A loop phenylalanine, set beside a proline, is the landmark of this binding site on acylphosphatase from Bacillus pumilus. The site extends from that loop to a second loop and the neighboring helices, and the binder is a nanobody.

Target sequence: MIHYHAIITGRVQGVGFRYFVQGEAVNRGMKGWVRNTDEGHVELKVEGEQQEVLDFLKTVRKGSPFSKVTDMQMEQLPEFAHYQDFRIKG

Starting nanobody: DVQLVESGGGLVQAGGSLRLSCAASGFTFSNDNMYWGRQAPGKGREWVSFINGKGNITAYASSVKGRFTISRDNAKNTLYLQMNNLKPEDTALYYCAKYNPKTDDDDGYSWGQGTQVTVSS

Predicted starting complex, target first:
Amino acid sequence: MIHYHAIITGRVQGVGFRYFVQGEAVNRGMKGWVRNTDEGHVELKVEGEQQEVLDFLKTVRKGSPFSKVTDMQMEQLPEFAHYQDFRIKG
Amino acid sequence: DVQLVESGGGLVQAGGSLRLSCAASGFTFSNDNMYWGRQAPGKGREWVSFINGKGNITAYASSVKGRFTISRDNAKNTLYLQMNNLKPEDTALYYCAKYNPKTDDDDGYSWGQGTQVTVSS
């Protein structure tokens, strides 16, 4: 079990990207959330099995068909939040 | 190999309706999120709609919400887009897409050839 925080930069708002992230997370049994930021980025937190979380983050970095991910800042978090599902916030 | 084939486009008067289909083969359709997009002449690609593998999560671009409905029939490996109250600005090439980790394309996605929708005033 690992817990990650990520900020995704690029053409990532208004292009269905949060739904892409949620869909990938649900398909992999990931828990957490994703949101649009006021700065025009996408922010997520995710918990799950180590290899599945890393594969999920790699897929998010690649992006959805109508997005263009230009950067992704990631940080492993030391404490677990114990999310019950994967939600779109905001 | 993943194949996506769109159909159902045509010429229609403003206010009319069309139903687009996307026939899918070469993968387990029910596991995959699917996307509709469109490209108008002289414009970039635009996201239109999203549906998850089960079909219970859907989303729409603001320009089409309330007028377009995405659906899927997993038994027939077919994705649909019901388009109602069509407007001239909906004129575009419409195509479906899915994530394909086997492709070396820059997007990592498989795309159909598209079906043309033309809405006259």

All structures and binding effects described here, however plausible, are computed rather than measured. Numbering is sequential along each chain and follows no antibody scheme.

At the start, the binder's Y35, R45, W47 and W111 surround the landmark, target F66. Among the nanobody's variable loops, CDR2 lies against target Y19, F20 and Q22, while CDR3 follows target K62 through P65. Each variant is made from the best design so far, called the baseline.

The first variant carries Y99L, replacing a CDR3 tyrosine that rests against target K62. The predicted change in binding is essentially nil, and the baseline stays. Leucine only grazes target E24, T59 and G63, while binder Y109 gains a hydrogen bond to the backbone of target S64, which may offset the lost packing.

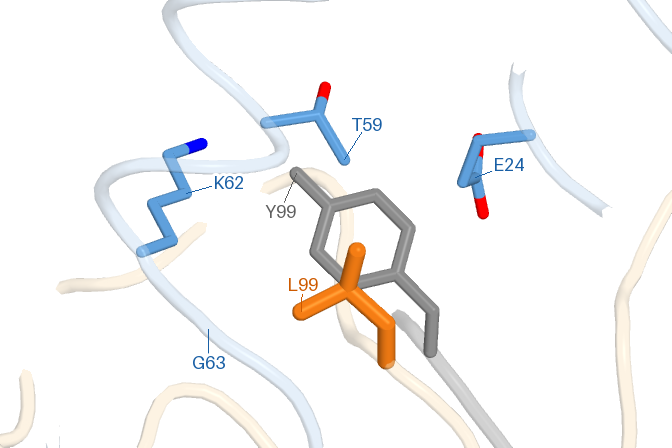
Y99L is shown with the old side chain in gray, the new one in orange, and target E24, T59, K62 and G63 in blue. Throughout, dashed lines are the polar contacts of just the one model drawn; the text goes by what most predictions agree on, which may be fewer bonds.

Next, Y35V is paired with Y109K. Y35 in CDR1 contacts target F20, P65 and F66; Y109 in CDR3 covers target G63 through P65 and hydrogen-bonds to the G63 backbone. When the pair enters the baseline, predicted binding weakens, so it is dropped. No reliable bound structure emerges, but a short valine and a charged lysine plausibly cover this surface less well than aromatic rings.

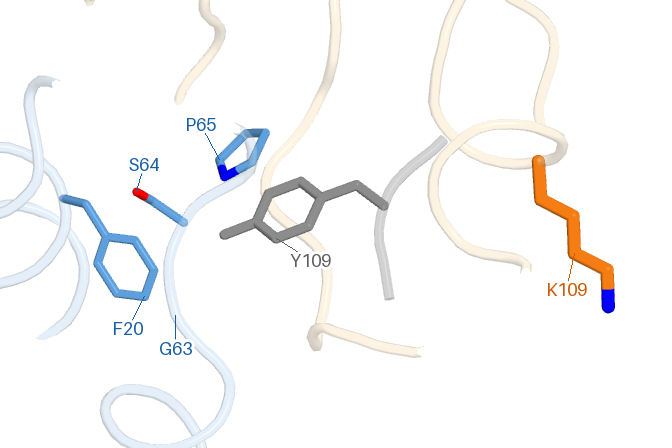
Y109K is laid onto the earlier design's pose, beside target F20, G63, S64 and P65.

P101Y and Y109F both alter CDR3, where P101 has no stable contact and Y109 lies along the target's G63 to P65 stretch. The takeaway is that predicted binding improves, and this variant becomes the baseline. Y101 packs against target E24 and hydrogen-bonds to it, while F109 keeps the loop packing without the hydrogen bond. Binder A97 also reaches target P65, and binder Y99 reaches target T59. The link to E24 is a likely contributor, although the paired change cannot establish that.

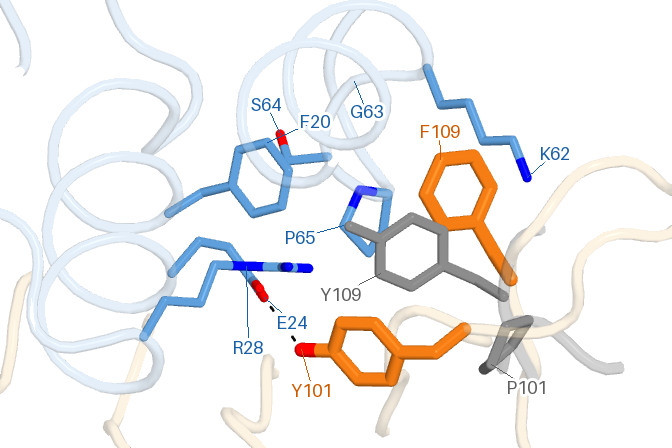
P101Y and Y109F appear with target F20, E24, R28 and K62 through P65.

Y101F removes the hydroxyl from the tyrosine bonded to target E24. In predicted binding it underperforms the baseline, so tyrosine stays. The variant cannot be placed confidently on the target, but since only the hydroxyl differs, its bond to the carboxylate probably matters.

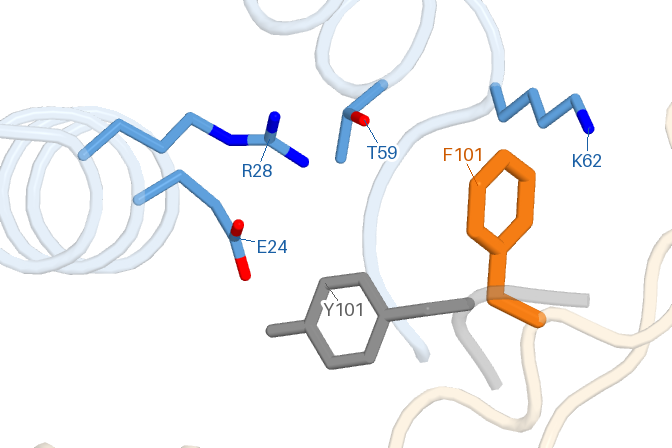
Y101F is shown near target E24, R28, T59 and K62.

Y35K and F50D replace the ring against target F20, P65 and F66 and the CDR2 ring against target Y19. This binder is expected to bind far less avidly than the baseline and is set aside. Its bound position is uncertain. Charges are costly to bury against nonpolar side chains, so either substitution could be responsible.

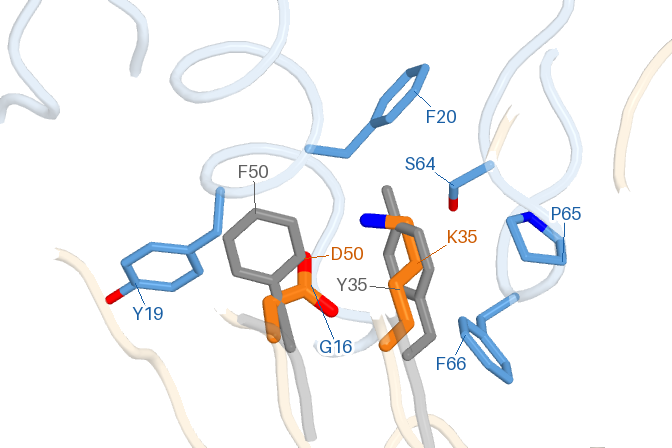
Y35K and F50D appear with target Y19, F20, P65 and F66.

Another variant combines N33T and F50M. N33 in CDR1 only brushes target F20, G23, E24 and N27, and F50 leans on target Y19. For this pair, computed binding is steady, leaving the baseline unchanged. T33 remains marginal, near target E24 and N27, and M50 preserves the Y19 contact, suggesting that a flexible nonpolar chain can stand in for the ring.

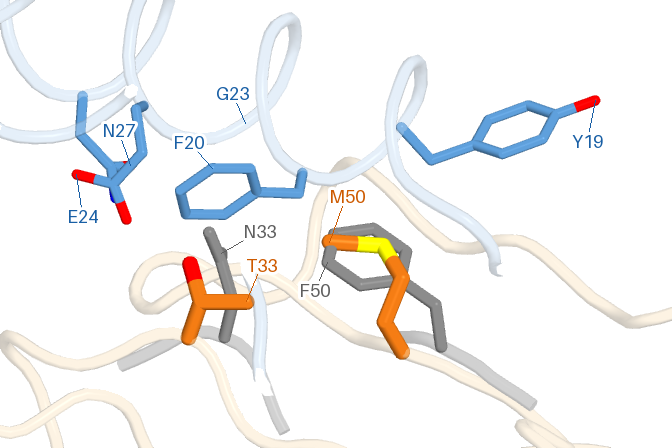
N33T and F50M are shown with target Y19, F20, G23, E24 and N27.

N33D turns the same lightly engaged amide into a carboxylate. The predicted change is a decrease in binding, and asparagine remains. There is no dependable structure to inspect, but repulsion from nearby target E24 is a reasonable inference.

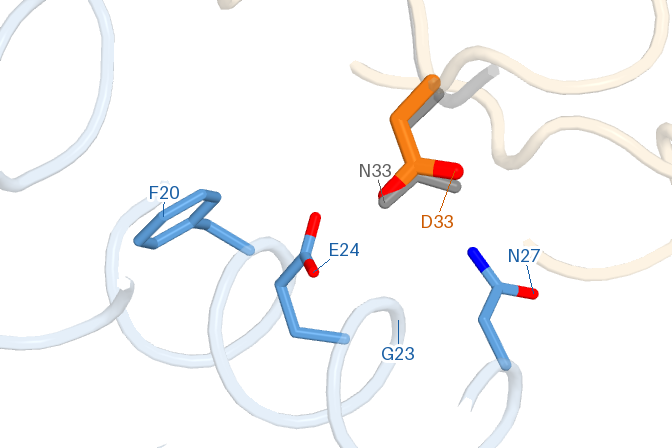
N33D appears beside target F20, G23, E24 and N27.

Y35R comes with T58S, changing the ring against target F20, P65 and F66 and a CDR2 threonine with no lasting contact. With these in the baseline, modelled binding is greatly weakened, and neither is kept. The complex is poorly defined. Suspicion falls on arginine, which, like lysine before it, brings charge to a nonpolar patch, though T58S is not tested separately.

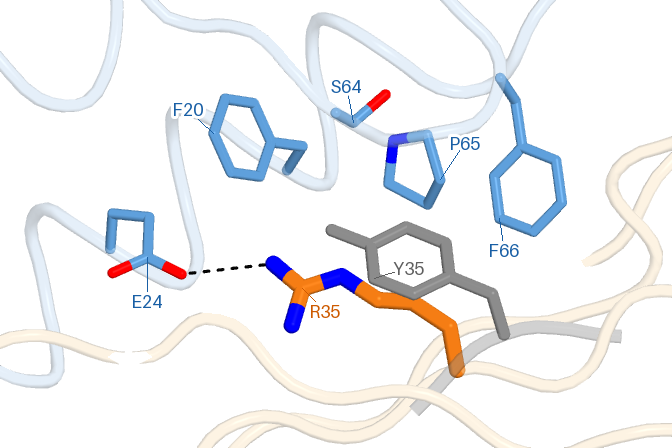
Y35R is shown with target F20, E24, S64, P65 and F66.

Y101N exchanges the tyrosine bonded to target E24 for a short amide. The upshot is that predicted binding deteriorates, so Y101 stays. N101 makes no persistent contact with the target. Read alongside Y101F, this suggests that the position needs both a hydrogen-bond donor and the length to deliver it.

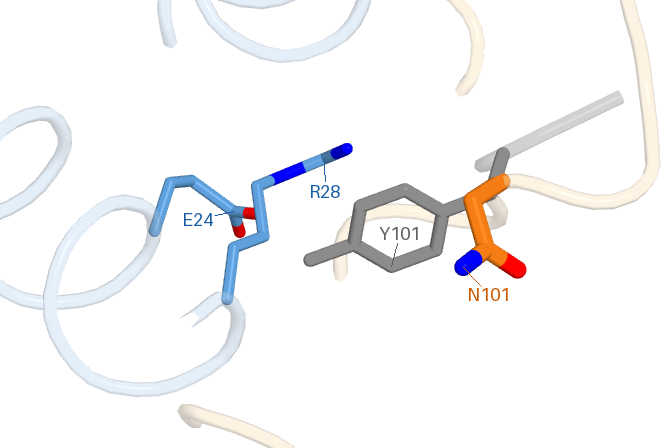
Y101N appears with target E24 and R28.

N33Q adds a methylene to the amide that skims target F20, G23, E24 and N27. It outperforms the baseline in predicted binding and is carried forward. Q33 settles against target G23 and hydrogen-bonds to E24, although binder Y35 loses target F20 and the framework's Y95 loses target F66. The extra length apparently brings a neutral donor within reach of the carboxylate.

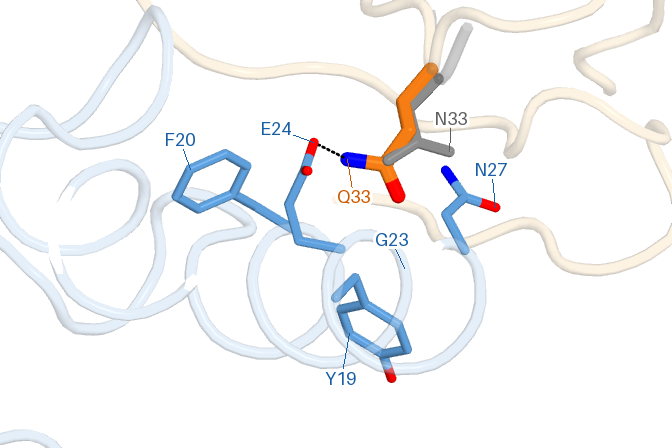
N33Q is shown beside target Y19, F20, G23, E24 and N27.

Y99L now returns, in a baseline where Y99 contacts target F20, T59, K62 and G63. The resulting binder is expected to bind more avidly, and it becomes the baseline. L99 fits against target F20 and K62, and binder Y95 regains target F66. The substitution was neutral earlier, so the intervening changes at positions 33, 101 and 109 may have seated CDR3 in a way that suits leucine. A substitution's value depends on its surroundings.

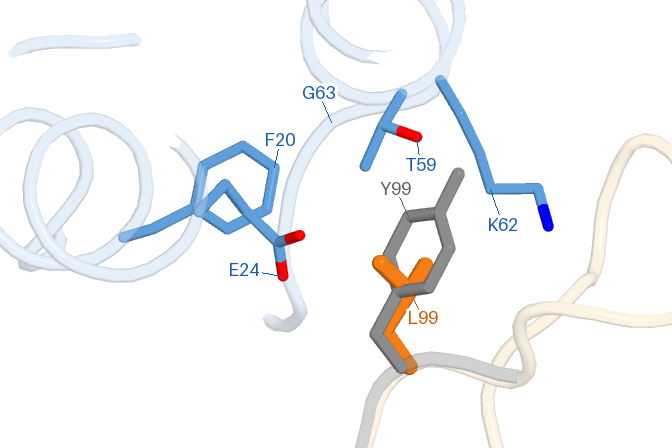
Y99L appears among target F20, E24, T59, K62 and G63.

Q33W and N100D alter the glutamine engaging target G23 and E24 and a CDR3 asparagine whose backbone hydrogen-bonds to target K62. For this variant, predicted binding is much lower, and the baseline stands. No trustworthy arrangement is found. Tryptophan may be too bulky against the helix, or aspartate may disturb the shape of CDR3.

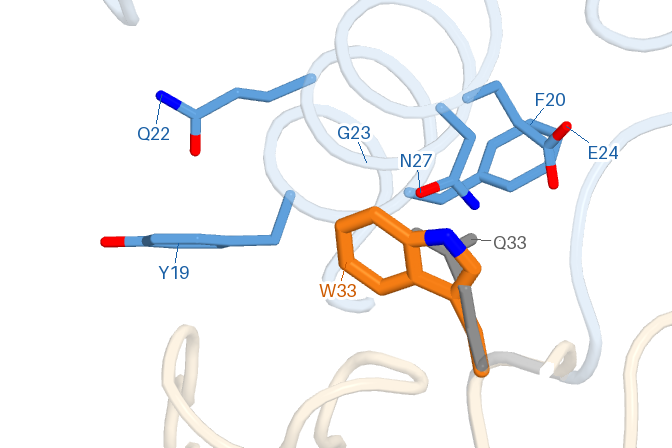
Q33W is laid onto the earlier design's pose, near target F20, G23, E24 and N27.

I57F and A97L enlarge a CDR2 residue that grazes target Y19 and Q22 and a CDR3 residue touching target P65. The computed change is a large decrease in binding, so both are dropped. F57 packs against Y19 and Q22, L97 against P65 and F66, and binder Q33 gains contact with target E24. However, binder Y35, R45 and W47 lose target S64, F66 and G14, respectively. Added bulk may make local contacts while prying apart the surrounding interface.

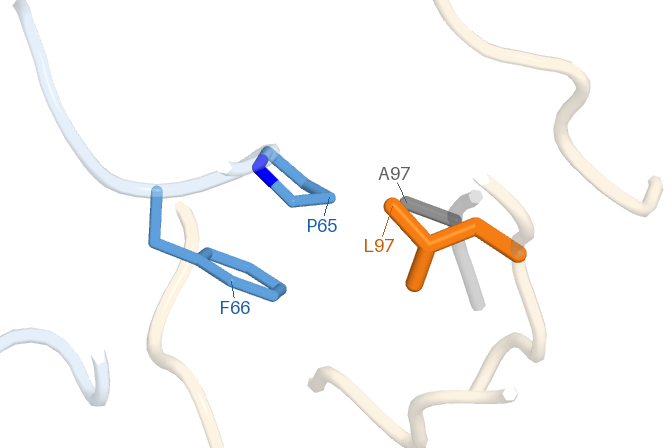
A97L is shown with target P65 and F66.

F109Q puts an amide in place of the ring covering target G63, S64 and P65. When it is introduced, predicted binding is weakened, and phenylalanine is retained. Q109 holds only P65, and binder L99 loses target K62. A broad, flat ring seems better suited to covering this stretch of loop.

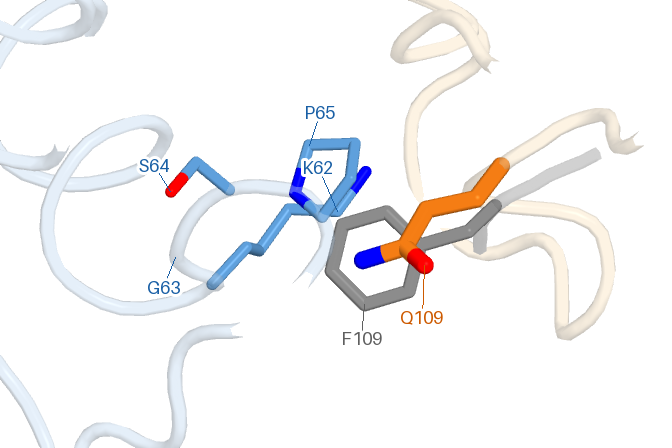
F109Q appears beside target K62, G63, S64 and P65.

A97W and N100W replace the alanine against target P65 and the asparagine whose backbone bonds to target K62. The message from the prediction is that binding deteriorates sharply, and the pair is discarded. The binder's placement is unresolved. Crowding at position 97 would fit both this result and the one with leucine, but neither variant isolates it.

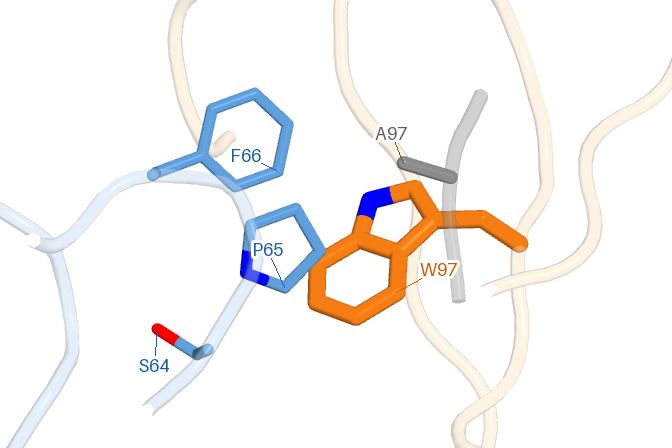
A97W is shown with target S64, P65 and F66.

Y35F and G53Q change the tyrosine now against target S64, P65 and F66 and a CDR2 glycine without a stable contact. In predicted binding, this variant far outperforms the baseline and replaces it. F35 keeps those loop contacts and recovers target F20, while Q53 reaches target N27. Binder Q33, I57 and Y101 also gain packing against target E24, Q22 and T59, respectively. Removing a hydroxyl may suit the nonpolar patch, and glutamine may extend the interface along the helix; their shares cannot be separated.

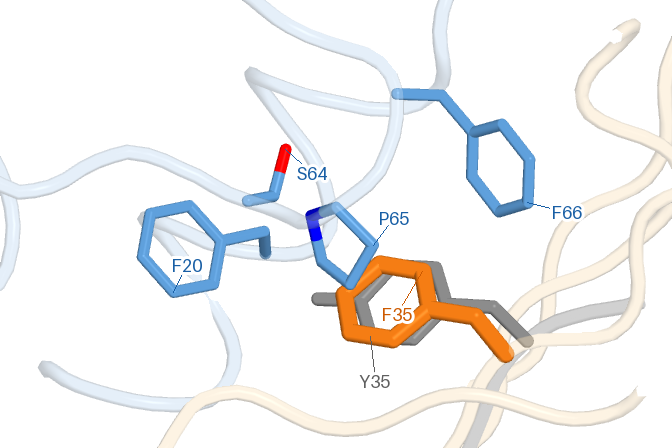
Y35F appears among target F20, S64, P65 and F66.

N100P and T103A both lie in CDR3 near target K62, which the N100 backbone bonds to and T103 only brushes. This binder is predicted to bind far less avidly than the baseline and is not kept. Both new residues merely skim K62, binder L99 loses its packing there, and binder Y101 loses its hold on target E24. Proline restricts the backbone and may reshape the loop, displacing its neighbors, although T103A could contribute.

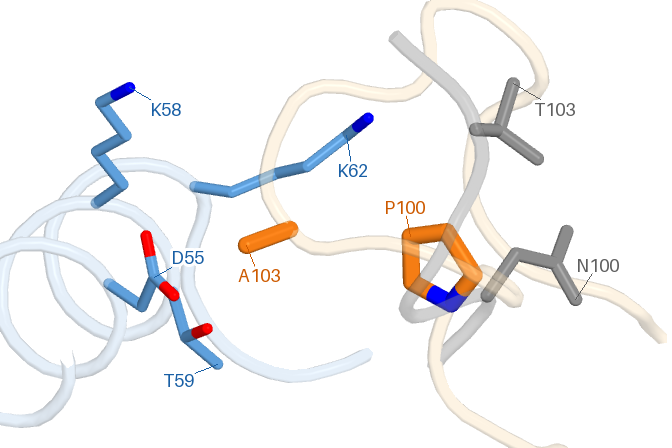
N100P and T103A are shown with the old binder laid onto the new pose, near target D55, K58, T59 and K62.

Q33Y replaces a glutamine that now packs against target G23 and E24 and hydrogen-bonds to E24 and the F20 backbone. For this substitution, computed binding is much lower, so glutamine stays. Y33 contacts the same residues and still bonds to E24, but the backbone bond disappears. Binder F35 and F50 lose target S64 and F20, respectively, and binder Q53 trades packing for a hydrogen bond at target N27. The rigid ring probably shifts a fit that accommodates the slimmer glutamine.

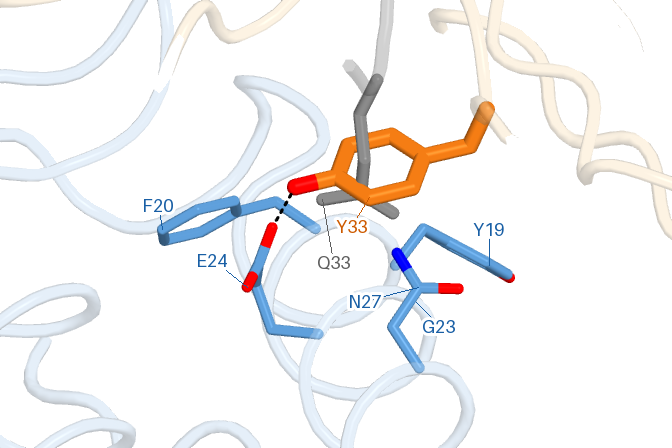
Q33Y appears beside target Y19, F20, G23, E24 and N27.

L99F and F109E change the leucine against target F20 and K62 and the ring over target G63 through P65. The predicted effect is a large decrease in binding, and the baseline is retained. F99 spreads across target F20, T59, K62 and G63, but E109 keeps only P65, and binder Y101 loses target T59. The reduced loop coverage echoes F109Q, perhaps with an added cost for burying charge, though L99F may share the blame.

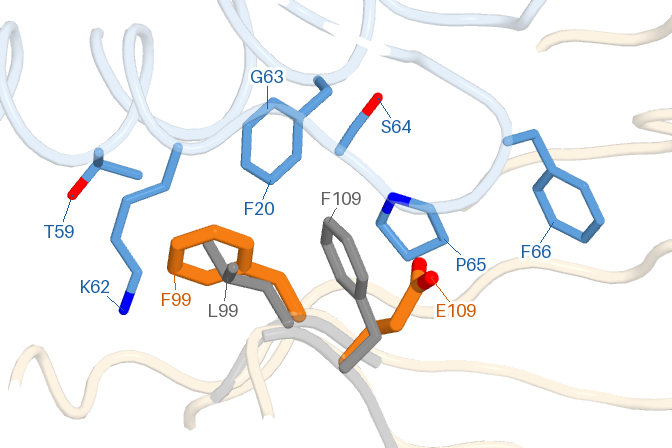
L99F and F109E are shown with target F20, T59 and K62 through F66.

The best design overall carries N33Q, Y35F, G53Q, Y99L, P101Y and Y109F, and it is predicted to bind far better than the starting nanobody.

Final sequence: DVQLVESGGGLVQAGGSLRLSCAASGFTFSNDQMFWGRQAPGKGREWVSFINQKGNITAYASSVKGRFTISRDNAKNTLYLQMNNLKPEDTALYYCAKLNYKTDDDDGFSWGQGTQVTVSS

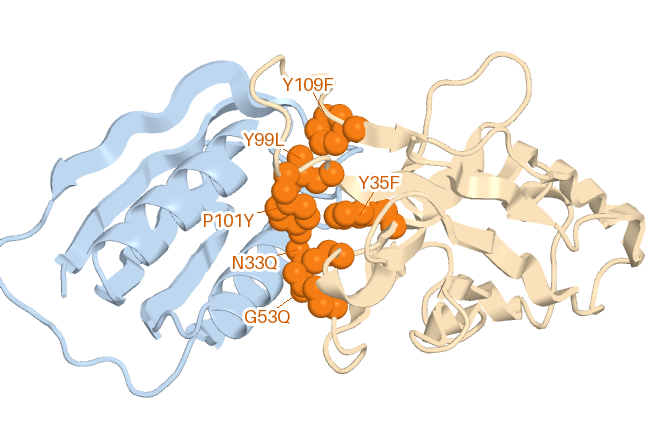
The whole final complex is shown with the target in pale blue, the binder in pale orange, and the side chains that differ from the start as orange spheres.

The predictions favor a binder that covers target F20, P65 and F66 with a largely nonpolar surface. This means aromatic rings at binder positions 35 and 109, both phenylalanine in the best design, with a small alanine at 97 and, given these neighbors, leucine at 99. Framework residues R45, W47, Y95 and W111 enclose target F66, though none is varied here. Binder position 50 appears to accept phenylalanine or methionine against target Y19.

Along the helix, the predictions favor neutral hydrogen-bond donors of suitable length: glutamine at 33 and tyrosine at 101 for target E24, with glutamine at 53 possibly helping by packing against target N27. They disfavor an acid or a large ring at 33, a shortened or hydroxyl-free side chain at 101, and a polar chain in place of the ring at 109. Paired substitutions also caution against charge at 35, 50 or 109, bulk at 97, and replacing N100, whose backbone holds target K62.